The target is an AraC effector-binding domain-containing protein from Bacillota.

Target sequence: MKIERCEKESFVVIGKEGSSLDGAGFIQKLWDEANSHFEEVQHLAKKDENGNIGGIWGAMSDFSHSFNPWEDFNKGLYLAGVECSDDAEAPNGWTKWIIPGYEYIYVECESDDTFSKAIKYLEDNAIPLVGAVHDFTCPQTGKNYMFFPIRKL

Starting minibinder: MLSLEELAEAIIARLKFFFGDRYPAGKLPQFFVYVALYEVERGYPDRVREIQRAIYSAESYEELAERLRRFARRR

Every structure and every shift in binding described here is a computational prediction, not a measurement.

The first trial puts arginine in place of Tyr38, on the binder's second helix. According to the prediction, this variant binds better than the starting design. The tyrosine has no steady contact with the target, while the arginine forms a hydrogen bond to the backbone of the target's Asp72. A long, flexible hydrogen-bond donor seems to suit this spot, and Arg38 is carried forward.

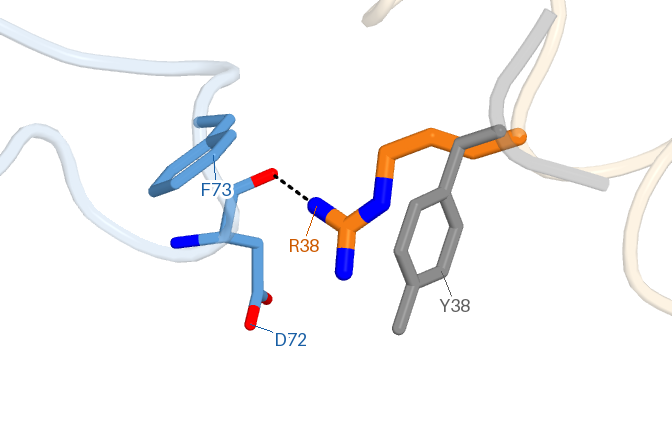
Arginine in place of Tyr38 near the target's Asp72 and Phe73, with the old side chain gray, the new one orange and target residues blue. The close-ups each come from a single predicted structure, whose polar contacts are dashed; the text counts only contacts that most of the models share.

Next comes arginine in place of Gln52, on the third helix. With this change, the best design so far is expected to be outperformed. The glutamine's hydrogen bond to the backbone of the target's Asp112 gives way to packing against both Asp112 and Asp113, an acidic pair that plausibly welcomes a positive charge. Elsewhere, the binder's Lys16 gains a backbone hydrogen bond with the target's Gly25, and the binder's Arg22 a salt bridge with the target's Asp32. Arg52 stays.

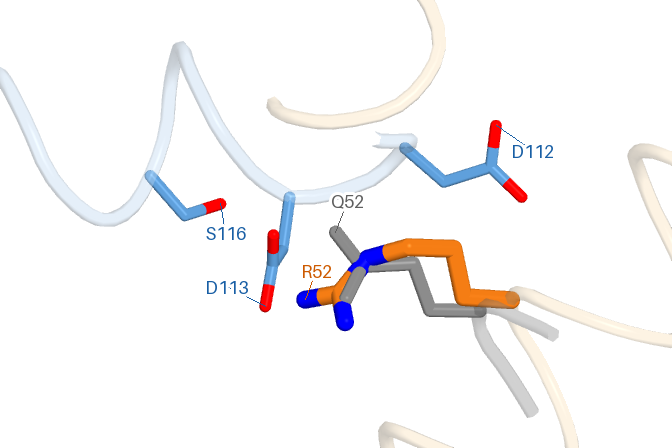
Arginine in place of Gln52, beside the target's Asp112, Asp113 and Ser116.

The third trial changes two loop residues, with tyrosine in place of Gly20 and isoleucine in place of Pro29. Predicted binding falls sharply. The original residues only graze the target, yet the variant cannot be placed on it with confidence. Glycine and proline may be shaping the backbone for the interface, though neither change can be blamed alone. Both are dropped.

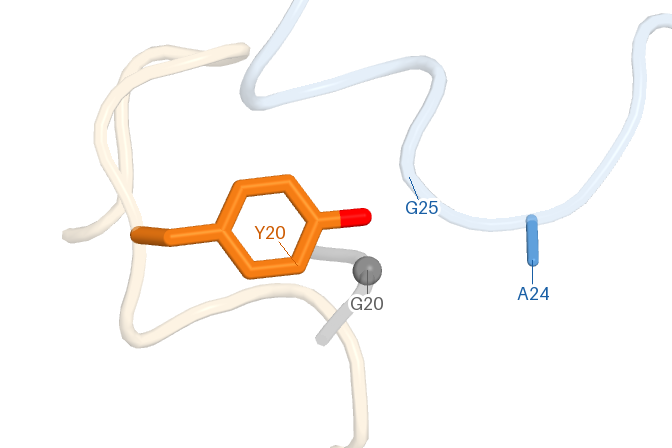
Tyrosine in place of Gly20, laid onto the earlier design's pose near the target's Ala24 and Gly25.

Applied to the best design so far, methionine in place of Gln30 and glutamine in place of Glu41 strongly disfavor modelled binding. Both sit on the second helix. Gln30 hydrogen-bonds to the target's backbone at Ser111, Thr114 and Phe115; methionine fills much the same space but cannot make those bonds. Position 41 loses only a light touch on the target's Ser116. The missing bonds are the likelier cause, and new contacts elsewhere, including a salt bridge from the binder's Arg52 to the target's Asp112, do not rescue the pair.

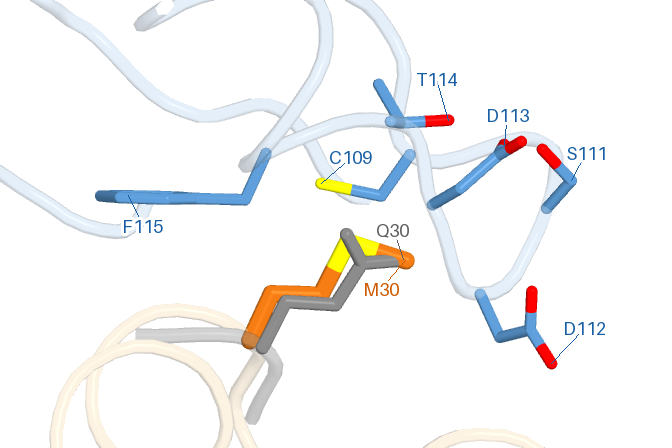
Methionine in place of Gln30, among the target's Cys109, Ser111, Asp112, Thr114 and Phe115.

On the first helix, histidine in place of Phe19 gives a variant predicted to bind far worse than the best design so far. Phenylalanine rests against the target's Ile27, whereas the more polar histidine only brushes the target's Gly25 and Gln28. The binder's neighboring Phe18 also loses its backbone hydrogen bond with the target's Phe26, which suggests that Phe19 helps seat this stretch.

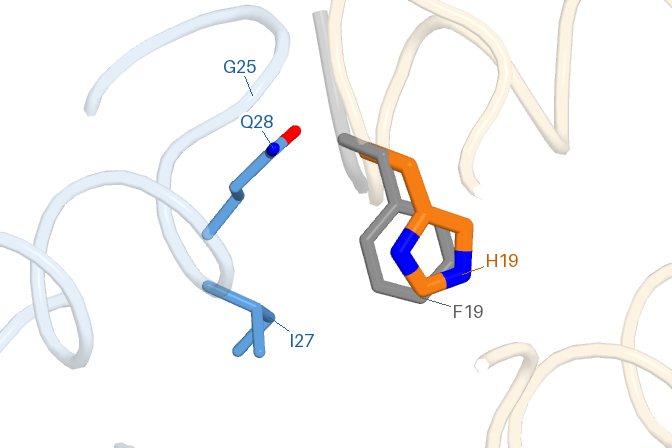
Histidine in place of Phe19, near the target's Gly25, Ile27 and Gln28.

If asparagine goes in place of Phe17, on the same helix, the best design so far is expected to remain the better binder. The backbone hydrogen bond with the target's Gly25 survives, but the ring's packing against the target's Ser20 and Phe26 disappears, as does the salt bridge from the binder's Arg22. Asparagine is probably too small and polar to cover that surface.

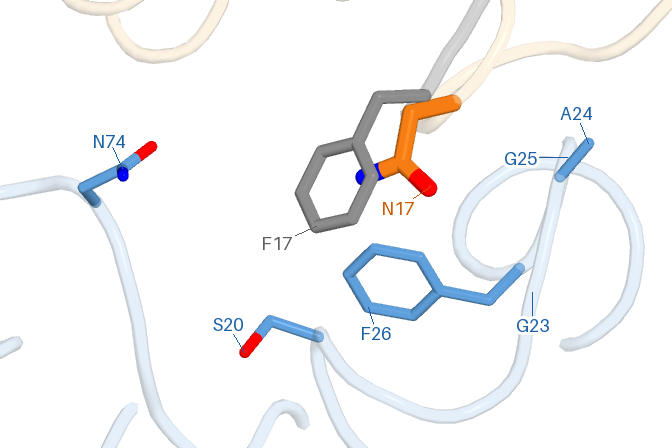
Asparagine in place of Phe17, with the target's Ser20, Gly25 and Phe26.

For threonine in place of Tyr34, on the second helix, the computed direction of binding is downward. Tyrosine spreads across the target's Phe73, Phe115, Ser116 and Ile119, and the short threonine reaches only Phe115. Although the binder's Arg52 picks up a hydrogen bond to Ser116, that apparently cannot make up for uncovering a largely hydrophobic patch.

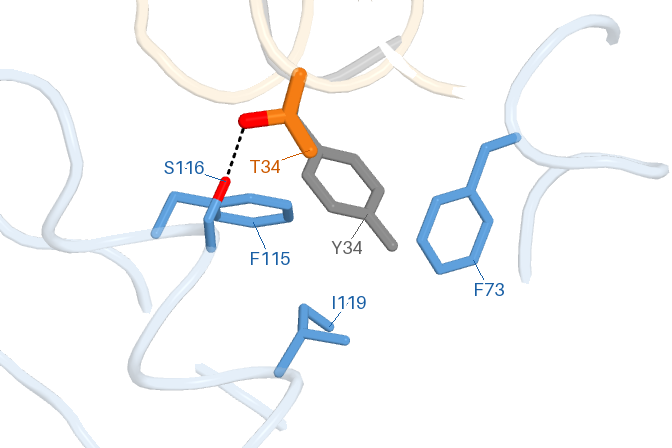
Threonine in place of Tyr34, facing the target's Phe73, Phe115, Ser116 and Ile119.

Introduced into the best design so far, isoleucine in place of Phe19 weighs heavily against predicted binding. Where phenylalanine meets the target's Ile27, the variant has no reliable bound arrangement to inspect. Isoleucine is hydrophobic too, so the inference is that a greasy side chain alone is not enough here.

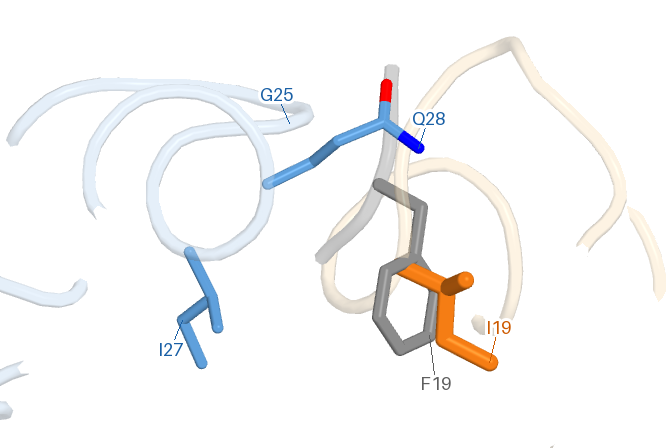
Isoleucine in place of Phe19, with the target's Gly25, Ile27 and Gln28.

The ninth trial puts asparagine in place of Arg52, and the prediction has it binding far worse than the best design so far. Asparagine touches the target's Asp112 and hydrogen-bonds to its backbone, but gives up arginine's contact with Asp113. Reach and positive charge appear to matter more at this acidic patch than that hydrogen bond.

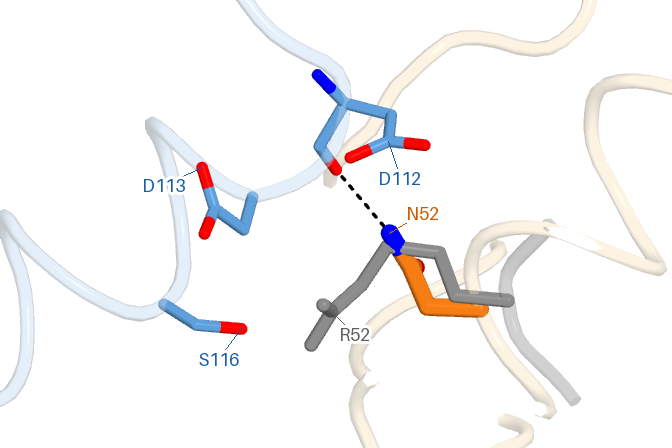
Asparagine in place of Arg52, beside the target's Asp112, Asp113 and Ser116.

With glutamate in place of Lys16 and tyrosine in place of Phe18, both on the first helix, the best design so far is expected to stay far ahead. Position 16 loses its backbone hydrogen bond with the target's Gly25. Tyr18 keeps the backbone bonds and packing with the target's Phe26 and Ile27 but loses contact with its Trp70. A new hydrogen bond from the binder's Arg14 to the target's Asn74 does not compensate. The reversed charge, the added hydroxyl or both could be responsible.

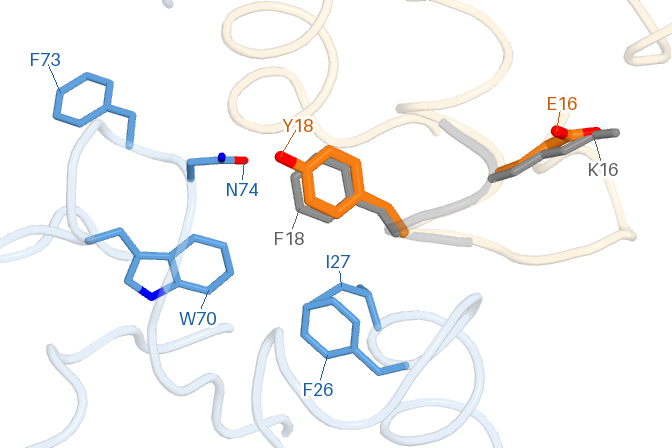
Tyrosine in place of Phe18 and glutamate in place of Lys16, with the target's Phe26, Ile27 and Trp70.

Leucine in place of Phe19 sends predicted binding steeply down. The packing against the target's Ile27 is replaced by a complex too uncertain to interpret. Leucine is hydrophobic and comfortable in helices, so, taken with histidine and isoleucine, it points to a need for a large, flat, nonpolar ring.

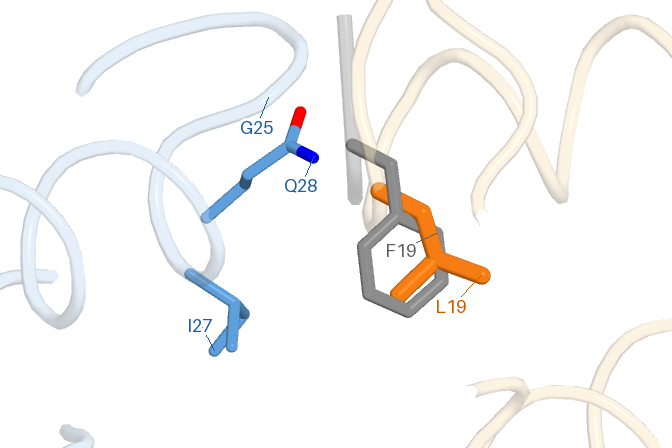
Leucine in place of Phe19, near the target's Gly25, Ile27 and Gln28.

Applied to the third helix of the best design so far, leucine in place of Arg49 is about neutral for modelled binding. Arg49 forms a salt bridge with the target's Asp113 in the starting design, but by this stage it has no steady contact, and leucine makes none either. There seems to be little to lose or gain, and Arg49 remains.

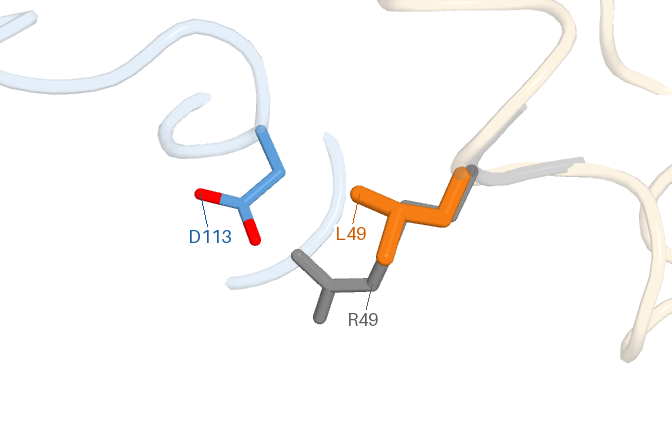
Leucine in place of Arg49, with the target's Asp113.

The next trial combines glutamine in place of Glu41 with isoleucine in place of Phe71, on the fourth helix. This variant is predicted to bind better than the best design so far. Glu41 merely skims the target's Ser116, and Gln41, Phe71 and Ile71 hold no lasting contact with the target. The contacts do not explain the gain, and neither change can take the credit alone. Both are carried forward.

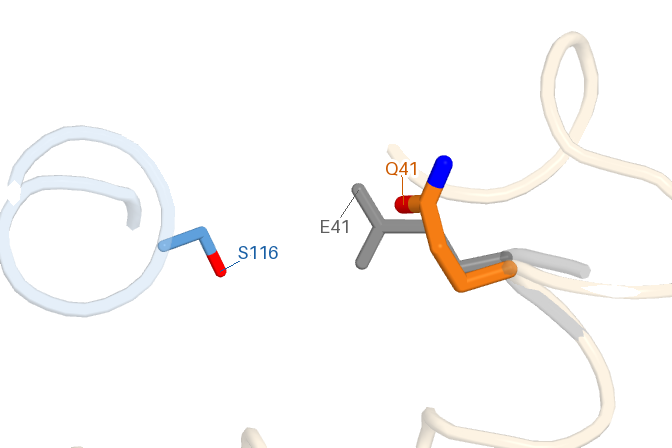
Glutamine in place of Glu41, with the target's Ser116.

If methionine goes in place of both Tyr34 and Arg38, the best design so far is expected to be much the better binder. The original residues supply broad packing around the target's Phe73 and Phe115 and the hydrogen bond to its Asp72 backbone. The variant finds no convincing position on the target, perhaps because it gives up an aromatic surface and a donor together.

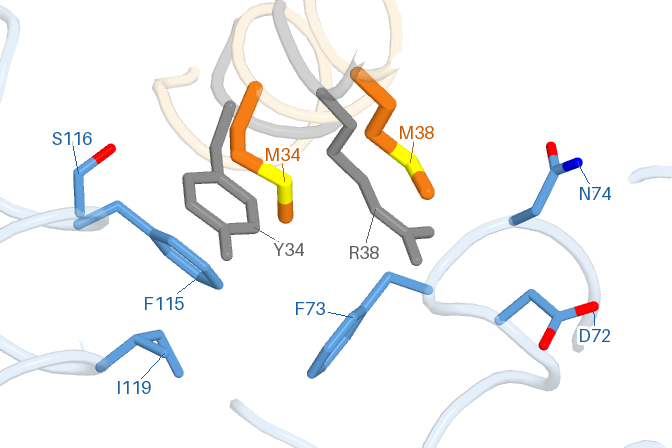
Methionine in place of Tyr34 and Arg38, with the target's Asp72, Phe73, Phe115 and Ile119.

Methionine in place of Gln30 now appears on its own, and computed binding drops a long way. Methionine again packs into the site without the hydrogen bonds to the target's Ser111, Thr114 and Phe115. The binder's Lys16 and Phe18 also lose their respective contacts with the target's Gly25 and Trp70. This isolates the change as costly, probably because the target's backbone here needs a polar partner.

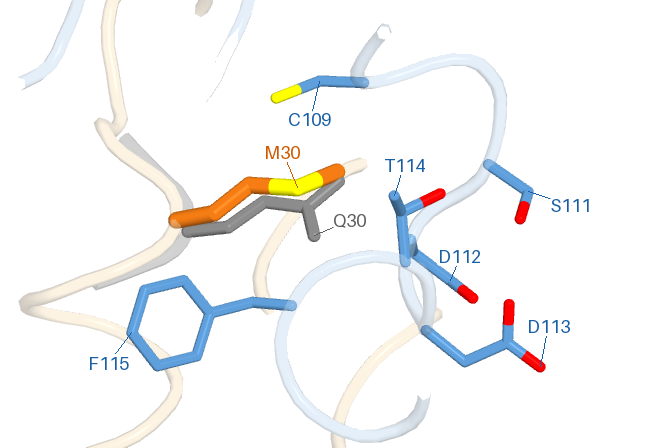
Methionine in place of Gln30, beside the target's Cys109 and Ser111 through Phe115.

Made in a loop of the best design so far, methionine in place of Lys27 leaves predicted binding essentially unchanged. Neither side chain engages the target steadily, which is presumably why removing the charge matters little. The change is not kept.

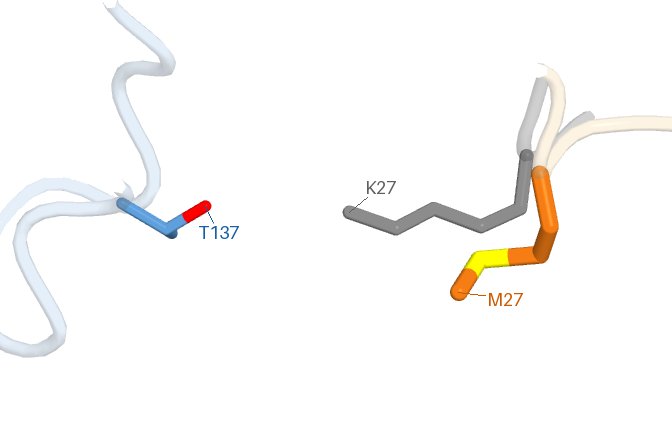
Methionine in place of Lys27, with the target's Thr137.

A variant with tyrosine in place of Phe31 and histidine in place of Arg52 is predicted to bind far worse than the best design so far. Phe31, on the second helix, nestles among the target's Met60, Trp70, Phe73, Phe115 and Val133, while Arg52 lies along its Asp112 and Asp113. No trustworthy complex emerges for the variant. A hydroxyl may be unwelcome in that hydrophobic pocket, and histidine is shorter than arginine and mostly uncharged, but the effects cannot be separated.

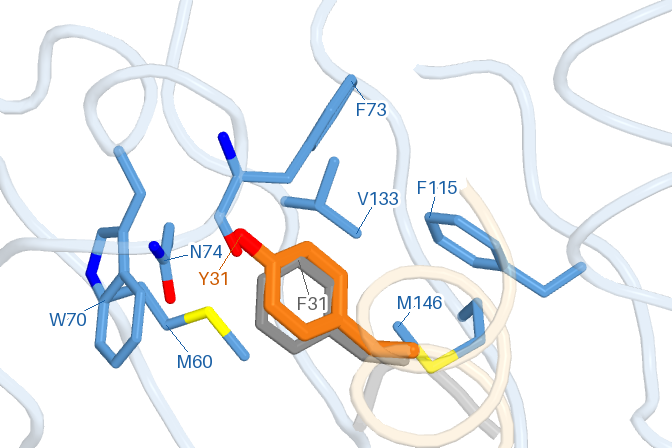
Tyrosine in place of Phe31, among the target's Met60, Trp70, Phe73, Phe115 and Val133.

With glycine in place of Arg52, the best design so far is expected to win by a wide margin. Glycine leaves no side chain to meet the target's Asp112 and Asp113, and the binder's placement becomes uncertain. Its flexibility may also loosen the third helix.

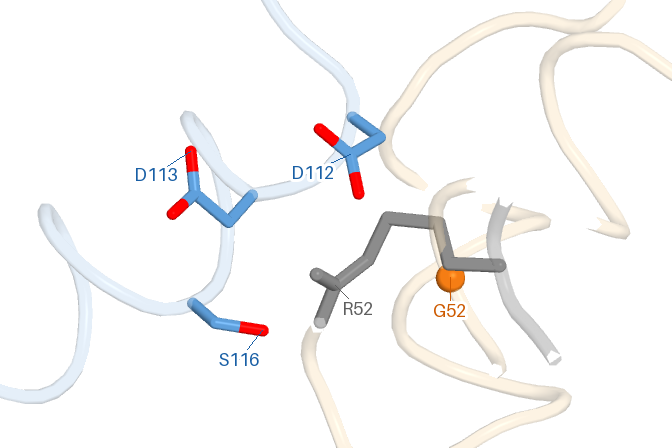
Glycine in place of Arg52, with the target's Asp112, Asp113 and Ser116.

The best design overall has arginine in place of both Tyr38 and Gln52, glutamine in place of Glu41 and isoleucine in place of Phe71. It is predicted to bind far better than the starting design, with a confidently modelled interface.

Final sequence: MLSLEELAEAIIARLKFFFGDRYPAGKLPQFFVYVALREVQRGYPDRVREIRRAIYSAESYEELAERLRRIARRR

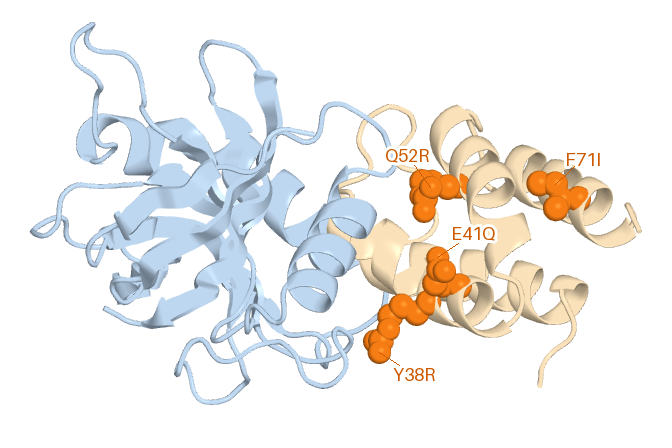
The whole final complex, with the target pale blue, the binder pale orange and the side chains that differ from the start as orange spheres.

Against this target, the predictions favor an aromatic center. On the binder's first helix, Phe17, Phe18 and Phe19 cover the region around the target's Phe26 and Ile27, supported by backbone hydrogen bonds from binder positions 16 to 18. On the second, Phe31, Phe32, Tyr34 and Val35 cover the hydrophobic surface around the target's Trp70, Phe73 and Phe115. Single changes support large rings at positions 17, 19 and 34; the case for the others rests on contacts or paired changes.

Around that center, the predictions favor specific polar side chains on the binder: glutamine at 30 to hydrogen-bond with the target's backbone, arginine at 38 to reach the backbone of its Asp72, and arginine at 52 to span its Asp112 and Asp113. Binder positions 27 and 49 tolerate the changes tried. What the predictions warn against is trading Phe19 for an aliphatic or polar residue, shrinking the side chains at 17, 34 or 52, changing Gly20 and Pro29 together, and replacing Gln30's hydrogen bonds with packing alone.